# Substitutions in a nanobody against a bacterial superinfection exclusion protein

The target is a bacterial superinfection exclusion protein: MTKKLRIWHVPQVPGERMIVEVPDLASARLVLNTLAQYDLFQLEQNIKPDFANAQGLEVLDPATGEWEDWYDDETGLSFEEYCIEGYLDQPTDSE

The starting nanobody, numbered sequentially along its chain, is: QVKLQQSGGGLVQPGGSLRLSCAASESHDGDYIMGWYRQAPGNQRELVATISSTGGIYYADSVKGRFTISRDNAKNTVYLQMNNLEPGDTAVYYCNLKQFIGEFGLAEYWGQGTQVTVSS

Modelled complex:
Amino acid sequence: MTKKLRIWHVPQVPGERMIVEVPDLASARLVLNTLAQYDLFQLEQNIKPDFANAQGLEVLDPATGEWEDWYDDETGLSFEEYCIEGYLDQPTDSE
Amino acid sequence: QVKLQQSGGGLVQPGGSLRLSCAASESHDGDYIMGWYRQAPGNQRELVATISSTGGIYYADSVKGRFTISRDNAKNTVYLQMNNLEPGDTAVYYCNLKQFIGEFGLAEYWGQGTQVTVSS
Repeated sequence: MTKKLRIWHVPQVPGERMIVEVPDLASARLVLNTLAQYDLFQLEQNIKPDFANAQGLEVLDPATGEWEDWYDDETGLSFEEYCIEGYLDQPTDSE
Repeated sequence: QVKLQQSGGGLVQPGGSLRLSCAASESHDGDYIMGWYRQAPGNQRELVATISSTGGIYYADSVKGRFTISRDNAKNTVYLQMNNLEPGDTAVYYCNLKQFIGEFGLAEYWGQGTQVTVSS
């Protein structure tokens, strides 16, 4: 069964979280990367004077109805660590 | 802008060896993943091997035990030693760099491609 996923993004800490539901981990990375790149683009183009963003991935726990930080079941890594170690670029079984 | 310069491909007989090199024009700041993909005609580009800034190494199952990825930090260069080459290894090999900008920002760079041909 596919777990429900959402990303959150704060373009300037402290601030409110922007929420985007996503269908999978590849989409999660794409959205988070795009938002971070957009923050950097705005800084480089003098649209804003700086940024201090924060980002994350959450998964819905169907038993509690609560969104929790995503961790990989096999490695225990956070989504940031999972991405930095290259797991999303590695082939997966038939997903 | 980082540029990746590849070298080392060519024609080799089955069982032979080649060493690919990929030199980055600038040093890597922050976290990164650097590695090799390959693409044969009519196929999708596939991951061959990576090395991360934390020292993690990945090999595709089809190359484990035959290929070795390594890095020379002083030269900003990654190497792929390819031993016991098979006709199925014939492809254009592309160096790839994923440079992280903060937690999830990703700048991605590709080398120009190096042909490897394994035939008798």

All structures and effects on binding described here come from computation rather than experiment.

(1) The double substitution I101W/F104A is predicted to destabilize the complex greatly relative to the starting nanobody, the initial parent sequence. In the parent's CDR3, I101 lies against target L40, and F104 sits among target L32, Q55, F79, E80 and C83. The mutant cannot be placed reliably. Alanine probably leaves this largely hydrophobic site underfilled, although the tryptophan may also contribute.

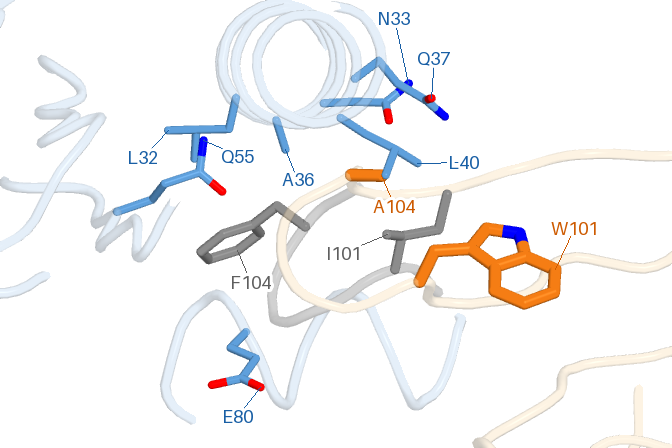
I101W and F104A overlaid on the parent pose near target L32, L40, Q55 and E80, with old side chains gray, new ones orange and target residues blue. Only one of the repeated predictions is pictured each time, with dashes for its possible hydrogen bonds; the text follows the consensus of the predictions, so the two can differ.

(2) K98H/E103A ranks lower than the parent sequence. Binder K98 originally contacts target D89, while binder E103 lies close to the like-charged target E80. Removing that acid might be expected to help, but the mutant's binding mode is uncertain and the two effects cannot be separated.

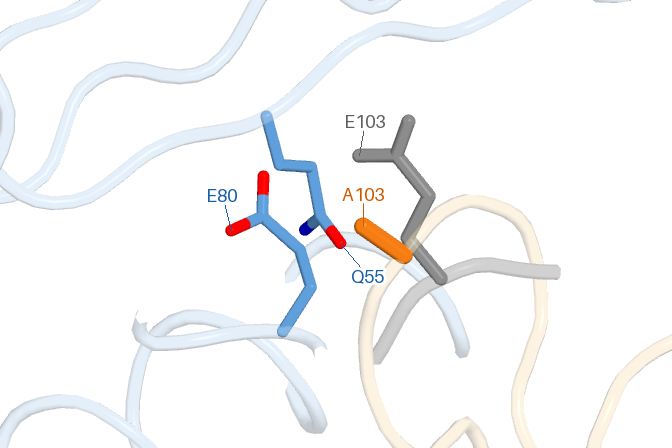
E103A beside target Q55 and E80.

(3) F104K/L106T ranks far lower and yields no dependable model of the complex. Lysine puts a charge where the ring met target L32 and F79, a plausible cost. Binder L106 hydrogen-bonds to target N33 and Q37 through its backbone, so the effect of threonine is less clear.

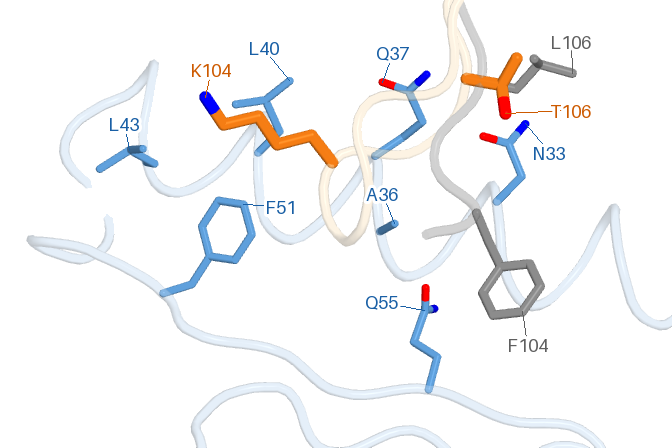
F104K and L106T superimposed on the parent pose, with target N33, Q37, L40 and Q55.

(4) E103P is predicted to stabilize the complex greatly, and this mutant becomes the parent sequence. The glutamate next to target E80 gives way to a proline resting against target Q55. Relief of charge repulsion is a likely reason, and proline may also hold CDR3 in a suitable shape.

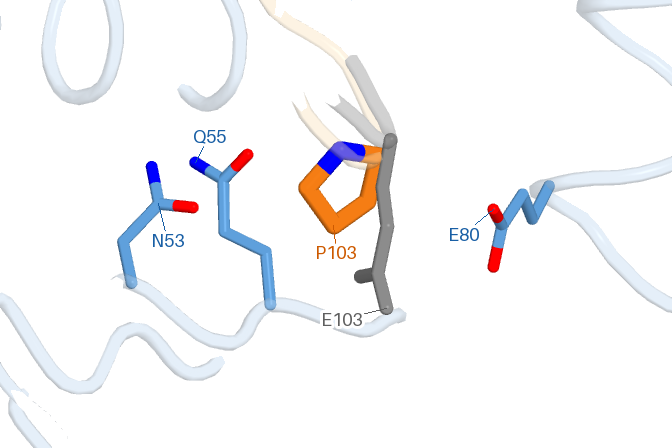
E103P with target N53, Q55 and E80.

(5) S52L ranks far below the new parent. The CDR2 serine forms a hydrogen bond to target E85, which a leucine side chain cannot do, and the mutant has no well-defined placement. The position may suit a small, neutral, polar residue.

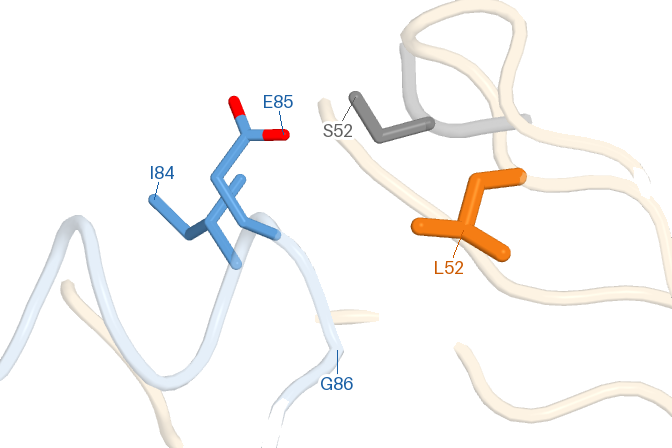
S52L near target I84, E85 and G86.

(6) K98T is predicted to destabilize the complex strongly. In the current parent, K98 forms a salt bridge with target D89. Threonine is short and uncharged, so losing this pairing with nothing to replace it is a likely cause, though the mutant's own contacts are unresolved.

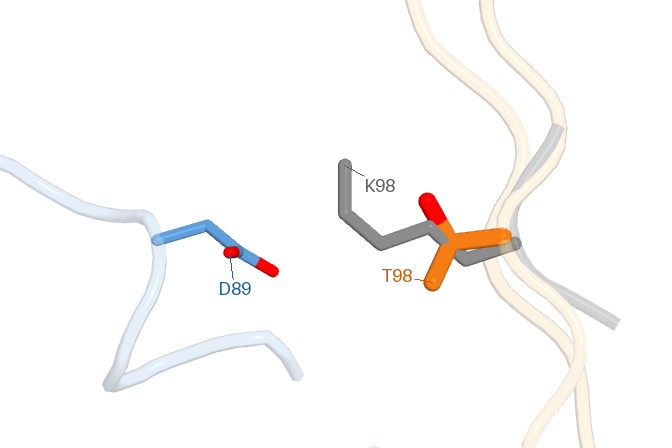
K98T laid over the parent pose beside target D89.

(7) F100I ranks far lower. The CDR3 phenylalanine covers target C83 and I84, whereas the isoleucine mutant has no trustworthy bound arrangement. Hydrophobicity alone appears insufficient, and a flat ring may fit this helical surface better than a branched chain.

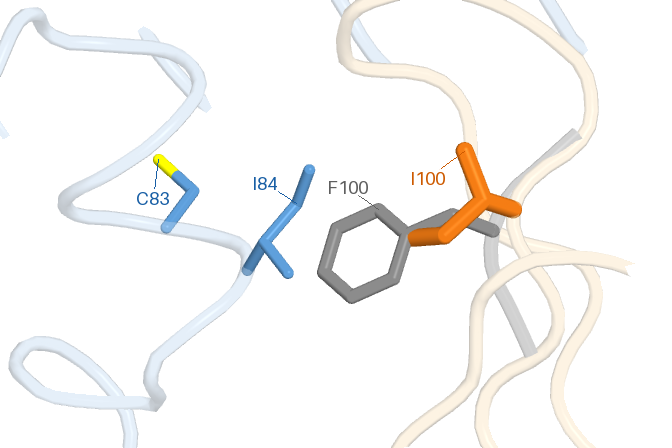
F100I with target C83 and I84.

(8) For F100W, the prediction is a large destabilization. Tryptophan still meets target C83 and I84, so the contacts do not explain the loss. Together with F100I, the result suggests a narrow preference for the size and shape of phenylalanine.

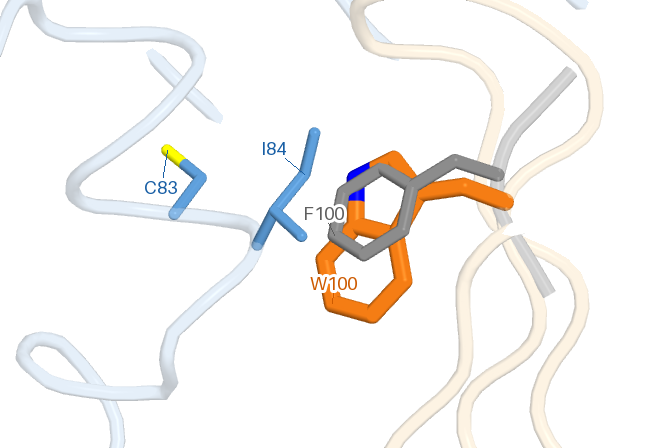
F100W with target C83 and I84.

(9) S52L/L106F ranks far lower. Binder L52 touches target E85 without the hydrogen bond, while binder F106 keeps the backbone bonds and adds packing against target R29 and N33. Elsewhere, binder I33 shifts from target I84 to D89, binder L47 gains target D89 and P91, and binder F100 loses target C83. S52L is very unfavorable alone, and the added contacts evidently do not rescue it.

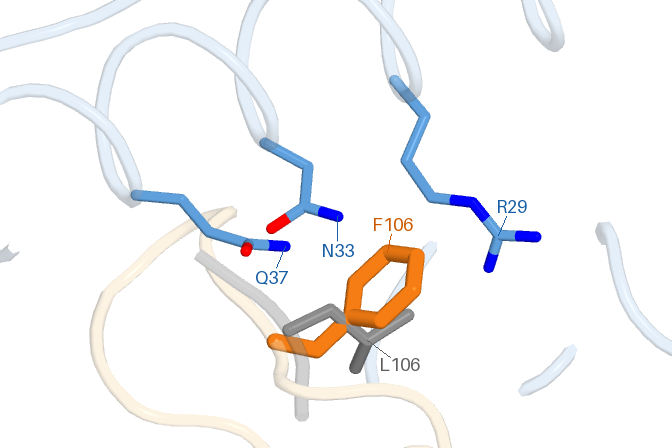
L106F near target R29, N33 and Q37.

(10) P103S/G105L is predicted to destabilize the complex severely, and its bound geometry is uncertain. In the parent, P103 contacts target Q55, and G105 just grazes target N33, A36, Q37 and Q55. Serine may loosen the loop, or leucine may crowd a space suited to glycine, but neither effect is isolated.

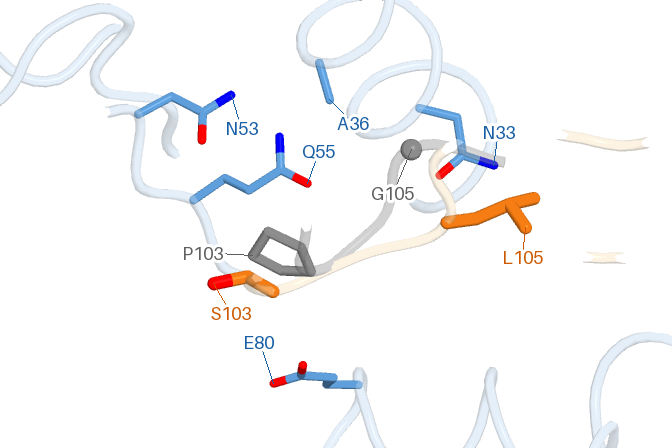
P103S and G105L among target N33, A36, Q55 and E80.

(11) G102R ranks lower. The glycine has no persistent target contact, whereas arginine forms a salt bridge with target E80, and binder L106 gains packing against target N33. These gains do not account for the result; the loop may depend on backbone angles that glycine adopts most easily.

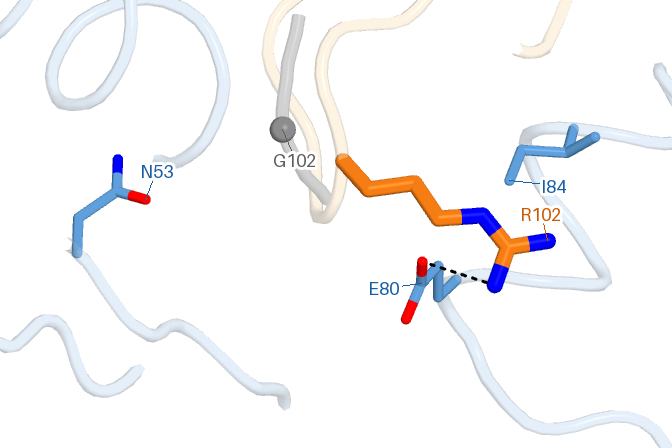
G102R with target N53, E80 and I84.

(12) I33Y/K98N ranks about level with the parent sequence and is not carried forward. Like the isoleucine, binder Y33 contacts target I84, but it also reaches target G86 and hydrogen-bonds to target R29 and D89. Binder N98 loses the salt bridge and only brushes target D89, which gains a hydrogen bond from binder Y37 and a contact from binder L47. This new network may compensate for the missing lysine.

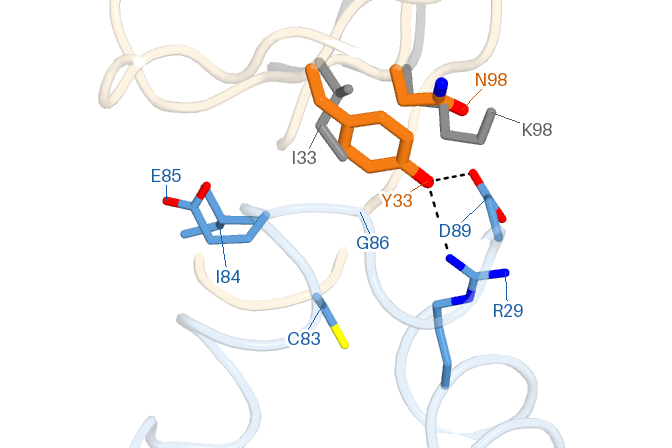
I33Y and K98N near target R29, I84, G86 and D89.

(13) Y32F/F104I is predicted to stabilize the complex, and both substitutions join E103P in the parent sequence. Binder residue 32 loses a marginal contact with target I84. Binder I104 retains target L32, Q55, F79 and E80, trades target C83 for G56, and adds a backbone hydrogen bond to target Q55. Binder I101 gains target A36 and Q37, and binder P103 gains target A54, although binder S52 loses its bond to target E85. Closer seating of CDR3 is a plausible explanation, but neither substitution is tested alone.

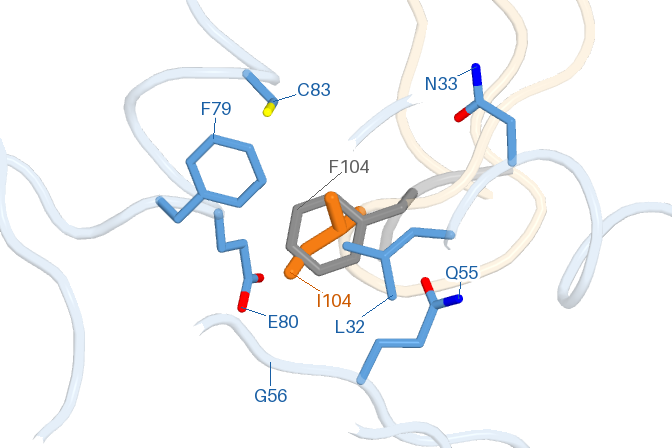
F104I among target L32, Q55, G56, F79, E80 and C83.

(14) Y58P/K98R ranks far below this parent. Arginine preserves the salt bridge to target D89, while proline gives up the tyrosine's contact with target Q90. Binder I33, L47 and T54 also lose their respective contacts with target I84, Q90 and E85. Proline may distort the CDR2 strand, or the larger arginine may displace its neighbors.

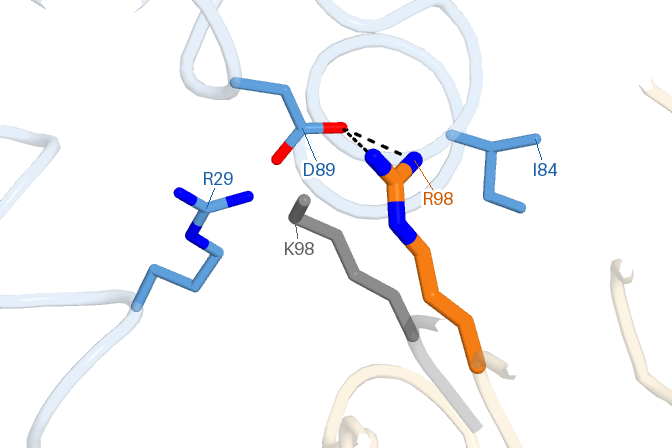
K98R with target R29, I84 and D89.

(15) A large predicted destabilization follows G102D/I104T, which cannot be positioned with confidence. Binder G102 lightly contacts target A36, N53 and Q55 in the parent, and I104 occupies the site at target L32 and F79. Aspartate could restrict the loop or repel target E80, while threonine offers less hydrophobic surface.

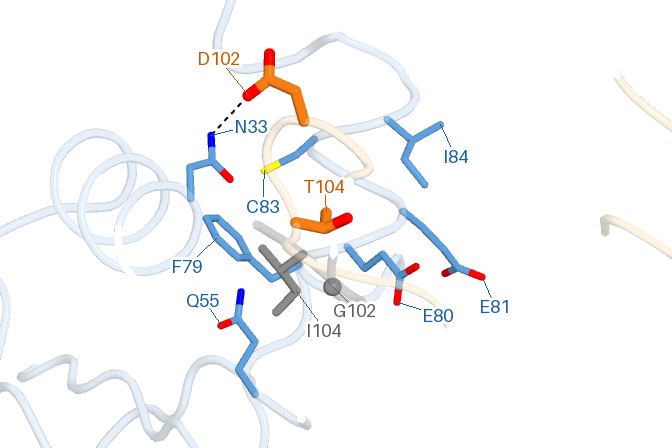
G102D and I104T near target Q55, F79 and E80.

(16) S52D ranks far lower and leaves the binding mode undetermined. Binder S52 now only skims target I84 and E85, so a lost hydrogen bond to E85 is not the explanation. Repulsion from that glutamate is plausible, as is a size limit that would also disfavor leucine.

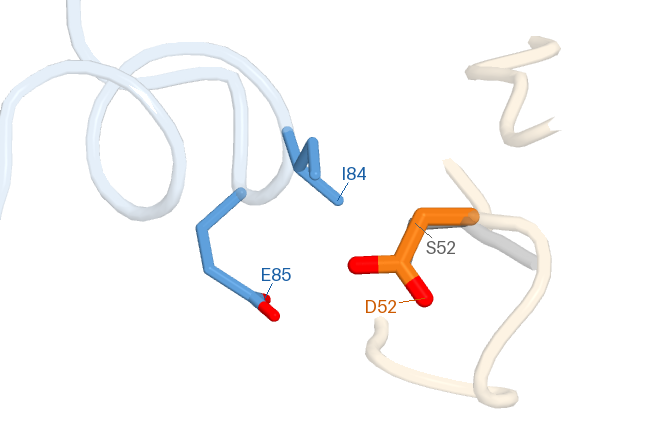
S52D overlaid on the parent pose beside target I84 and E85.

The best design is mutant 13, carrying Y32F, E103P and F104I. It ranks far higher than the starting nanobody, and its interface is predicted with confidence. Its sequence is: QVKLQQSGGGLVQPGGSLRLSCAASESHDGDFIMGWYRQAPGNQRELVATISSTGGIYYADSVKGRFTISRDNAKNTVYLQMNNLEPGDTAVYYCNLKQFIGPIGLAEYWGQGTQVTVSS

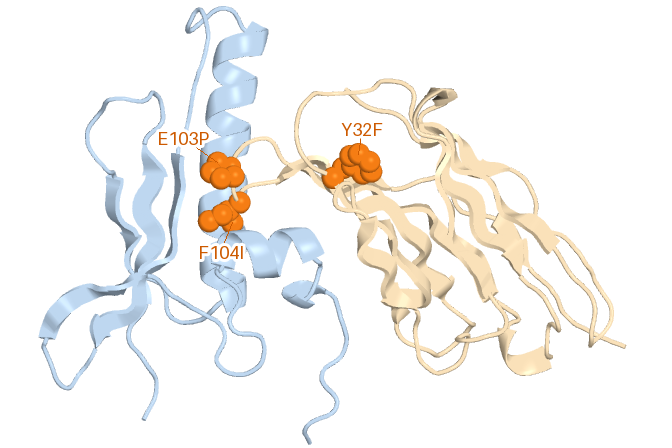
The whole final complex, with the target pale blue, the binder pale orange and the side chains of Y32F, E103P and F104I as orange spheres.

The predictions favor a binder whose interface is carried by a largely hydrophobic CDR3. This means phenylalanine at 100 against target C83 and I84, isoleucine at 101 by target L40, proline at 103, and a substantial nonpolar side chain at 104, isoleucine in the best design, against target L32 and F79. Glycines at 102 and 105 appear worth retaining, and the backbone of binder residues 104 to 106 bonds to target Q55, N33 and Q37. Target D89 seems to need a polar partner, supplied by binder K98 or possibly a network of tyrosines. Binder I33, T54, L47 and Y58 complete the interface at target I84, E85 and Q90, with a small neutral residue preferred at 52. The predictions disfavor acids facing target E80 or E85, leucine at 52, isoleucine or tryptophan at 100, and arginine at 102 despite its salt bridge. On the weaker evidence of double mutants, they also disfavor proline at 58 and small or polar residues at 104.